# Mutating a minibinder against an L7ae-like ribosomal protein

The target was the 50S ribosomal protein L7ae-like protein from Eubacteriales.

Target sequence: MEQRLRHPTDRVVGVKQVLRAVRDGKATRVFLCKDADEFLYRQVESLCQEKRVPLQIMDSMKELGKLCLVGVDTAAAALLK

Starting binder: QSIEEIFYRYGEEFFPEFYRIYRKLGYSKEEAIQLFEEELERDFSKFMQYFGDFNEDDDDEEEDEEFVFAFFADKLKRLEAKAAAQ

Predicted complex (target, then binder):
Amino acid sequence: MEQRLRHPTDRVVGVKQVLRAVRDGKATRVFLCKDADEFLYRQVESLCQEKRVPLQIMDSMKELGKLCLVGVDTAAAALLK
Amino acid sequence: QSIEEIFYRYGEEFFPEFYRIYRKLGYSKEEAIQLFEEELERDFSKFMQYFGDFNEDDDDEEEDEEFVFAFFADKLKRLEAKAAAQ
Repeated sequence: MEQRLRHPTDRVVGVKQVLRAVRDGKATRVFLCKDADEFLYRQVESLCQEKRVPLQIMDSMKELGKLCLVGVDTAAAALLK
Repeated sequence: QSIEEIFYRYGEEFFPEFYRIYRKLGYSKEEAIQLFEEELERDFSKFMQYFGDFNEDDDDEEEDEEFVFAFFADKLKRLEAKAAAQ
């Protein structure tokens, strides 16, 4: 649920942390922004497809950053098991 | 070694391959160097999206190196494909 993004214990933010969580089988849902860097976008999208983790596409990094209550634009975030 | 140091180190390692393709595409020596350097700075600023929070992960060097390598390899592959289509 998107409301869980507000809680740091329920999620990770940033492409590195998202990729690690998906790789480790700890991610239950991933949020990925359309305006993220193309290479980074493809890495997250491809891994979610491979690991069969639900992927939700977001309109902007600014909005995802706000949902996660972080002070920076956020290209990706993941909810944790 | 910081992600910035890793990124620019791999950028320097890939430079000869990018240079060769730019020259094949018709850029002068000076233009090829300038184009690579401008793209490198732009790419690094976008690459910061990889972290969400600076410097917390700079000791995970192997994972970061593998990712940075993949970034440049992909960029090179796409440039090679573009040049071949010309």

Nothing here was measured: every structure and every effect on binding is a computed prediction.

Step 1. Should Glu63→Trp be adopted, the model indicated, the target would be held about equally tightly. In the binder's third helix, Glu63 had formed salt bridges with the target's Arg20 and Arg23, whereas tryptophan lay against Leu19 and Arg23. Trading charge pairing for nonpolar contact seemed to come out even, and glutamate stayed.

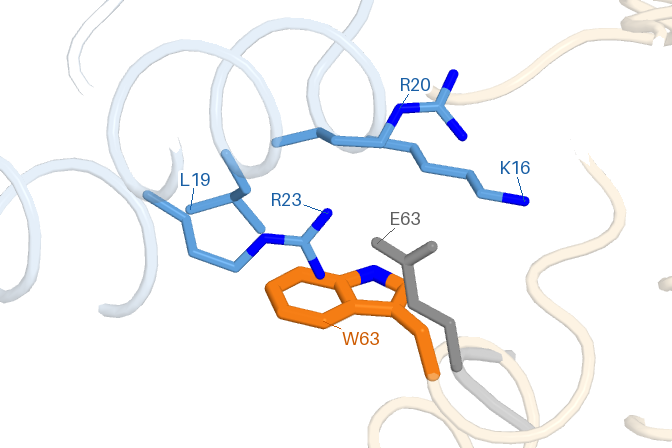
Glu63→Trp near Lys16, Leu19, Arg20 and Arg23, with the old side chain in gray, the new one in orange and target residues in blue. Each close-up shows one of several predicted models, with close polar atoms joined by dashes; a bond that most other predictions lack is treated as absent in the text.

Step 2. According to the prediction, the Phe51→Tyr variant bound much like the starting design. Either ring at this binder loop position rested against the target's Lys16, and the added hydroxyl found no new partner. The mutation was set aside.

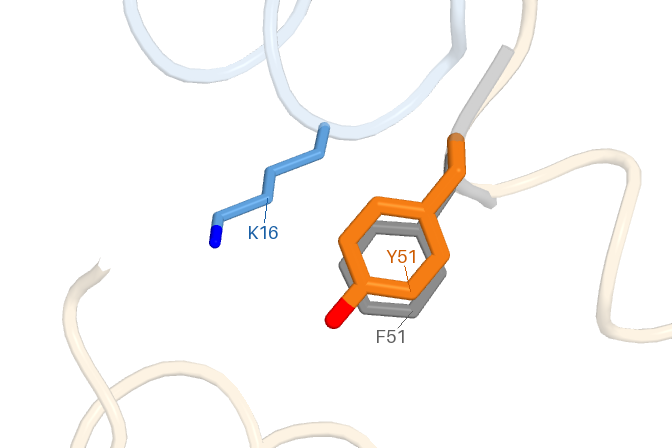
Phe51→Tyr beside the target's Lys16.

Step 3. With Gln49→Val, the binder's predicted hold loosened. From the second helix, Gln49 had touched the target's Ala36, Asp37, Met61 and Ala75 and hydrogen-bonded to the Asp37 backbone. Valine, shorter and without a side-chain amide, only grazed Asp73 and Ala75. The binder's Lys46 also left Asp37, and although its Ala70 met the target's Phe39, glutamine was retained.

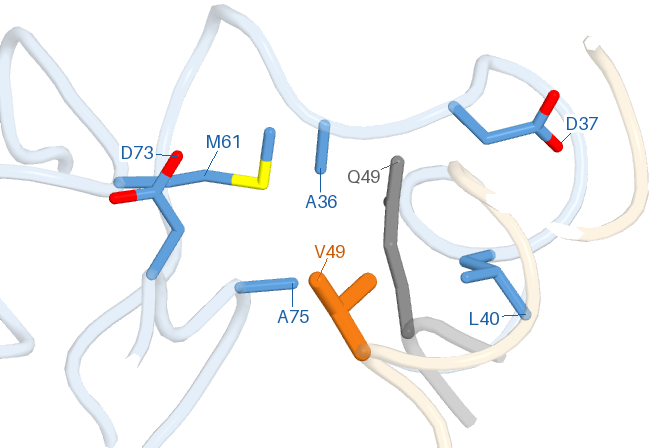
Gln49→Val among the target's Ala36, Asp37, Met61 and Ala75.

Step 4. Lys46→Ala was predicted to make the binder hold the target more tightly. Alanine, in the second helix, still touched the target's Asp37, while the binder's Lys75 gained a salt bridge to that aspartate. Removing a long side chain may have given Lys75 better access. This became the best design so far.

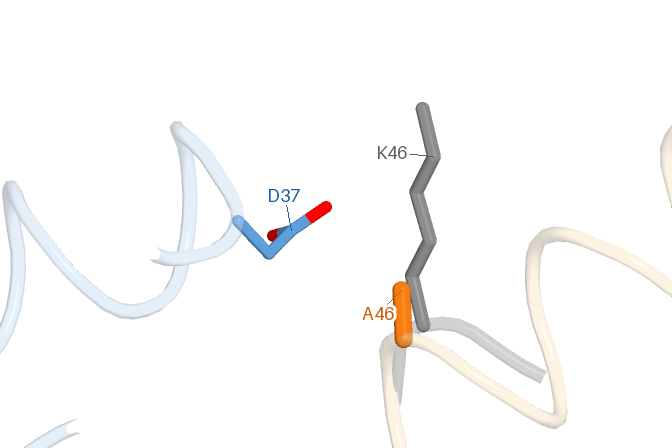
Lys46→Ala next to the target's Asp37.

Step 5. The Asp53→Gly variant was computed to bind about as well as the best design so far. The binder's loop lost its contact with the target's Val70, and its Glu63 lost the salt bridge to Arg20. Neither appeared essential, but with no clear gain, aspartate stayed.

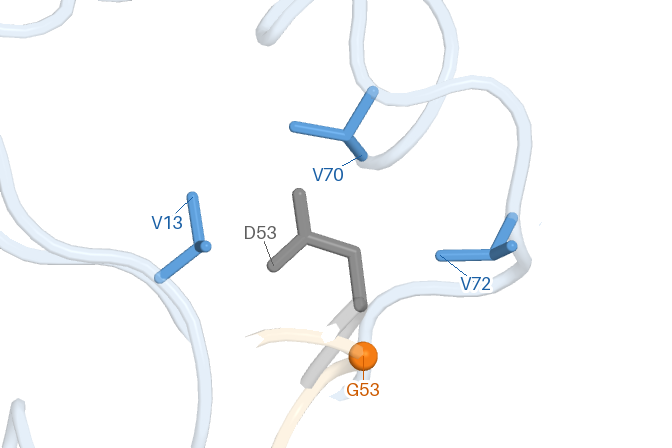
Asp53→Gly near the target's Val13, Val70 and Val72.

Step 6. With Gly52→Gln, the modelled grip weakened. This loop glycine had only brushed the target's Val13, Gly14 and Val72. Glutamine pressed against all of them and hydrogen-bonded to Thr74, but the backbone hydrogen bond between the binder's Tyr50 and the target's Val15 disappeared. Making room for a side chain probably disturbed that pairing, and glycine was kept.

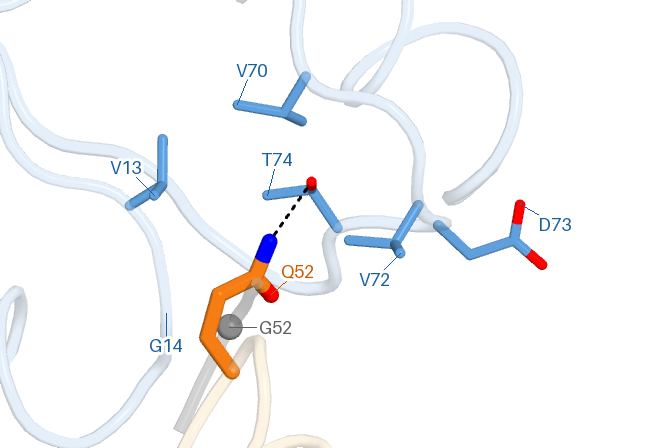
Gly52→Gln near the target's Val13, Gly14, Val72 and Thr74.

Step 7. Were Gln49→Ser adopted, the prediction said, the target would be held far more weakly. Serine made only glancing contacts, giving up both the hydrogen bond to the target's Asp37 backbone and a backbone bond that Gln49 by then made with Val15. The binder's Ala46 also left Asp37, while its like-charged Asp43 came close. Serine was polar but apparently too short, and it was dropped.

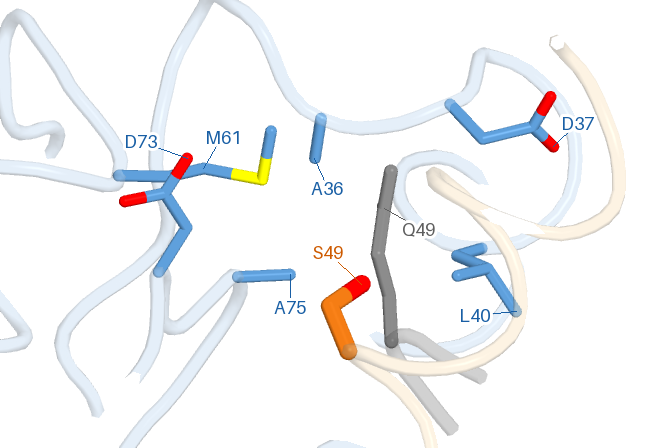
Gln49→Ser among the target's Ala36, Asp37, Leu40 and Met61.

Step 8. According to the prediction, the Val68→Ile variant bound better than the best design so far, and it was carried forward. Neither residue at this third-helix position touched the target steadily, so the contacts did not explain the gain. Isoleucine's extra carbon might have improved the binder's own packing.

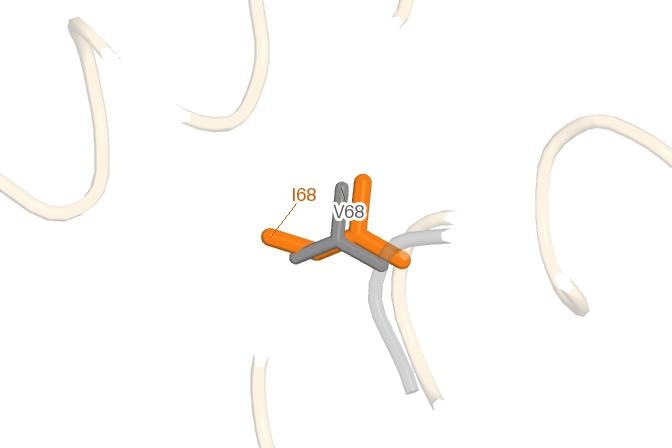
Val68→Ile, with no target residue near enough to draw.

Step 9. With Gly52→Gln, now in the design carrying Ile68, the predicted hold loosened. Glutamine hydrogen-bonded to the target's Thr74 and the backbone of Asp73, yet the binder's Tyr50 again lost its backbone bond to Val15, and its Asp53 left Val70. New hydrogen bonds seemed a poor exchange for the existing fit, so glycine remained.

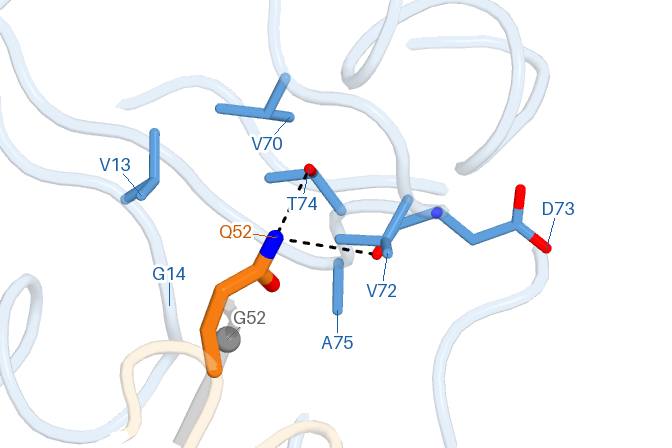
Gly52→Gln near the target's Gly14, Val72, Asp73 and Thr74.

Step 10. Phe71→Trp was expected to leave the target more weakly held. In the third helix, Phe71 had leaned on the target's Phe39, and tryptophan reached Asp37 and Leu40 as well. However, the binder's Gln49 lost touch with the target's Ala36. The larger ring may have crowded the place where Gln49 sat, and it was not kept.

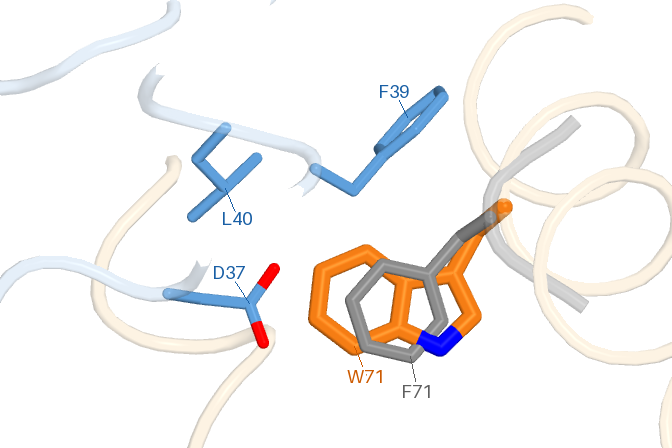
Phe71→Trp beside the target's Asp37, Phe39 and Leu40.

Step 11. The Phe47→Ile variant bound far worse than the best design so far in the prediction, and was discarded. Phe47, in the second helix, had only skimmed the target's Leu40, and isoleucine made no lasting contact. The damage appeared nearby: the binder's Gln49 left Ala36, its Tyr50 lost the backbone bond to Val15, and its Asp53 left Val70. The ring probably supported this whole stretch from within the binder.

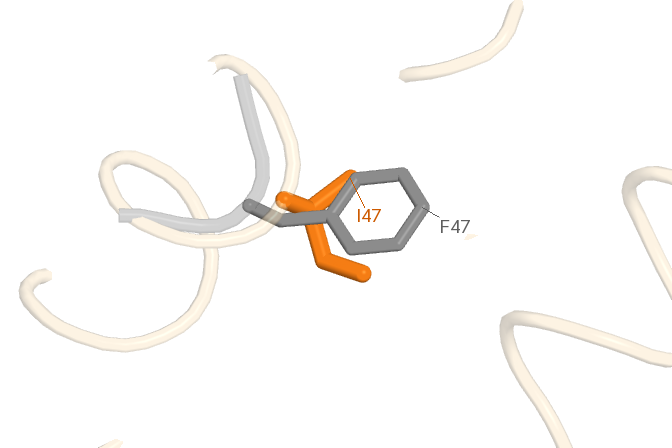
Phe47→Ile, with no target residue within drawing range.

Step 12. With Tyr50→Trp, the modelled hold tightened. This second-helix position kept its backbone hydrogen bonds and packing with the target's Val15 and Lys16, but the ring now met Leu19 instead of Leu40. The binder's Glu63, Ala70 and Phe71 gained contacts with Lys16, Phe39 and Leu40 respectively, while its Gln49, Phe51 and Phe67 lost those with Leu40, Lys16 and Leu19. The broader ring seemed to suit this largely nonpolar patch, and the variant became the best design so far.

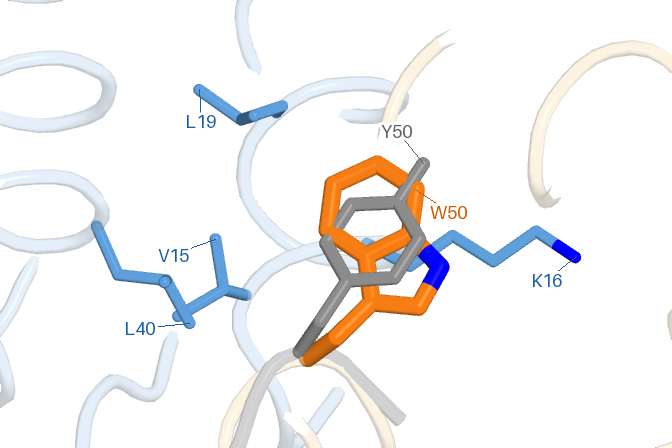
Tyr50→Trp among the target's Val15, Lys16, Leu19 and Leu40.

Step 13. Should Trp50→Phe be adopted, the model suggested, the target would be held much more weakly. The backbone bonds survived, but the ring traded the target's Leu19 for Leu40, where tyrosine had sat. The binder's Phe51 and Phe67 regained their earlier contacts, while its Asp53, Glu63 and Ala70 lost their packing with Val70, Lys16 and Phe39. An aromatic ring alone was apparently not enough, and tryptophan stayed.

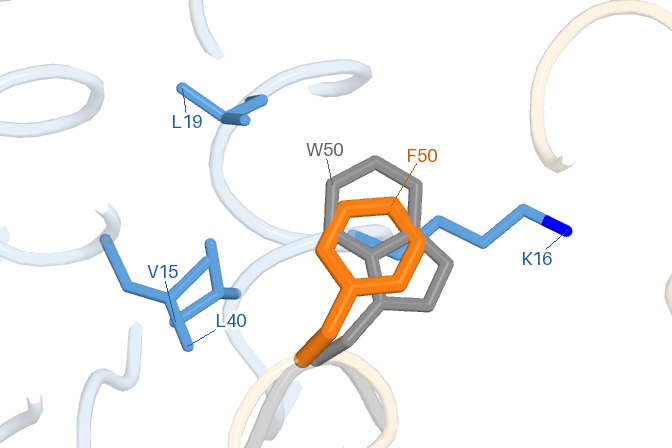
Trp50→Phe among the target's Val15, Lys16, Leu19 and Leu40.

Step 14. According to the prediction, Phe51→Tyr in the Trp50 design bound worse than the best design so far. Phenylalanine now just grazed the target's Gly14. Tyrosine brushed Lys16 too, and the binder's Glu63 lost its packing against that lysine. A swap that had been neutral in step 2 may have interfered with the rearranged surroundings, so it was left out.

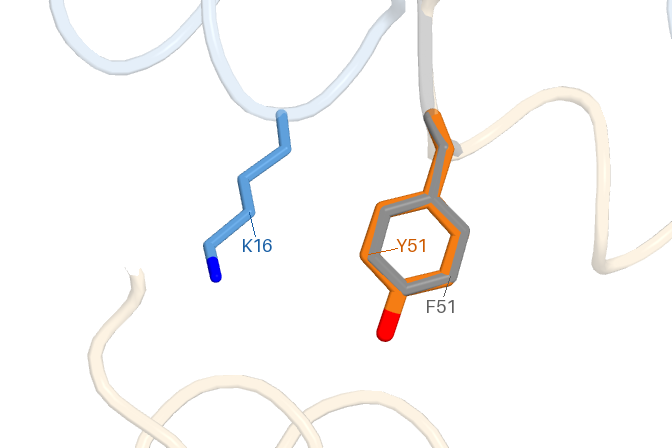
Phe51→Tyr near the target's Lys16.

Step 15. With Gln49→Tyr, the computed hold loosened sharply. Tyrosine lay against the target's Met61, Asp73 and Ala75, but lost the contact with Ala36 and the hydrogen bonds to the Val15 and Asp37 backbones. Bulk did not seem to replace a well-placed amide, and glutamine remained.

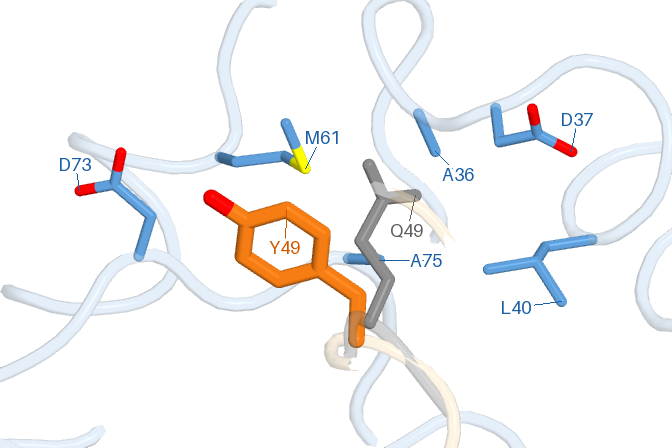
Gln49→Tyr among the target's Asp37, Met61, Asp73 and Ala75.

Step 16. Asp58→Ala was predicted to leave the target held about equally tightly. This loop aspartate had formed salt bridges with the target's Lys16 and Arg20, while alanine made no stable contact. The binder's Asp64 and Glu63 also paired with those residues, perhaps making Asp58 dispensable. The mutation was not carried forward.

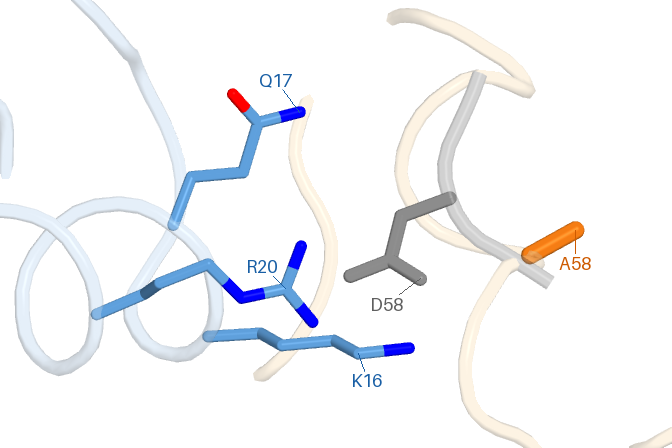
Asp58→Ala near the target's Lys16, Gln17 and Arg20.

Step 17. The Gln49→Asp variant was modelled as binding far worse than the best design so far, and was dropped. Aspartate kept the backbone bond with the target's Val15 and touched Ala75, but lost Ala36, Asp37 and Met61. The binder's Asp43 also approached the target's Asp37, and its Glu63 stopped packing against Lys16. Short, negatively charged and unable to donate glutamine's side-chain hydrogen bond, aspartate looked ill suited to this spot.

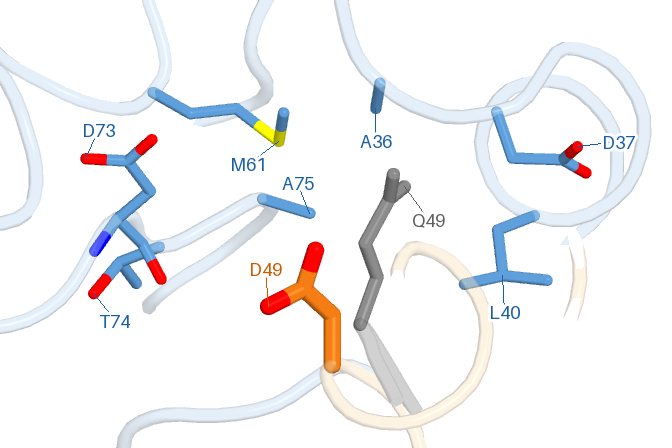
Gln49→Asp among the target's Ala36, Asp37, Met61 and Ala75.

The best design overall came from step 12 and combined Lys46→Ala, Val68→Ile and Tyr50→Trp. It was predicted to bind far better than the starting design, with a confidently modelled interface.

Final binder: QSIEEIFYRYGEEFFPEFYRIYRKLGYSKEEAIQLFEEELERDFSAFMQWFGDFNEDDDDEEEDEEFIFAFFADKLKRLEAKAAAQ

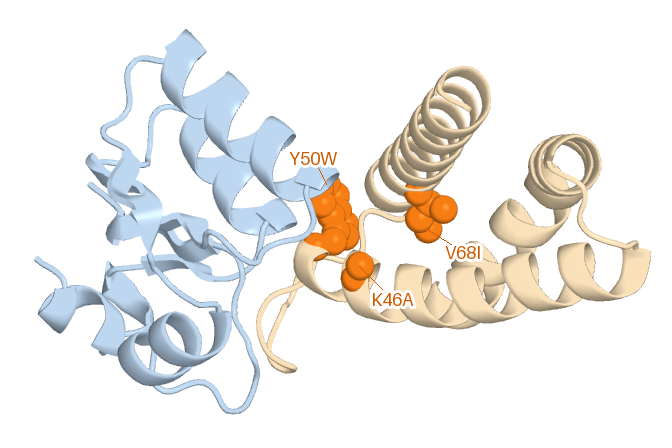
The final complex, with the target in pale blue, the binder in pale orange and side chains that differ from the start as orange spheres.

For this target, the predictions favored a binder anchored by positions 49 and 50, whose backbone paired with the target's Val15 and Lys16. Position 49 did best as glutamine, which reached the Asp37 backbone where valine, serine, tyrosine and aspartate did not. Position 50 did best as tryptophan, reaching Leu19. Around this anchor, the predictions preferred a small alanine at 46, phenylalanine at 47 and 51, glycine at 52 and, away from the interface, isoleucine at 68.

Along the third helix, the binder's Phe67, Ala70 and Phe71 covered the target's Phe39 and Leu40. Charges complemented this nonpolar core: the binder's Asp58, Glu63 and Asp64 faced the target's Lys16, Arg20 and Arg23, while its Asp74, Lys75 and Arg78 paired with Arg42, Asp37 and Glu38. Salt bridges from 58 or 63 could be given up at little predicted cost. The changes to avoid were replacing Gln49, shrinking Trp50, swapping the Phe47 ring for isoleucine, and adding bulk at 52 or 71, where extra contacts came with weaker predicted binding.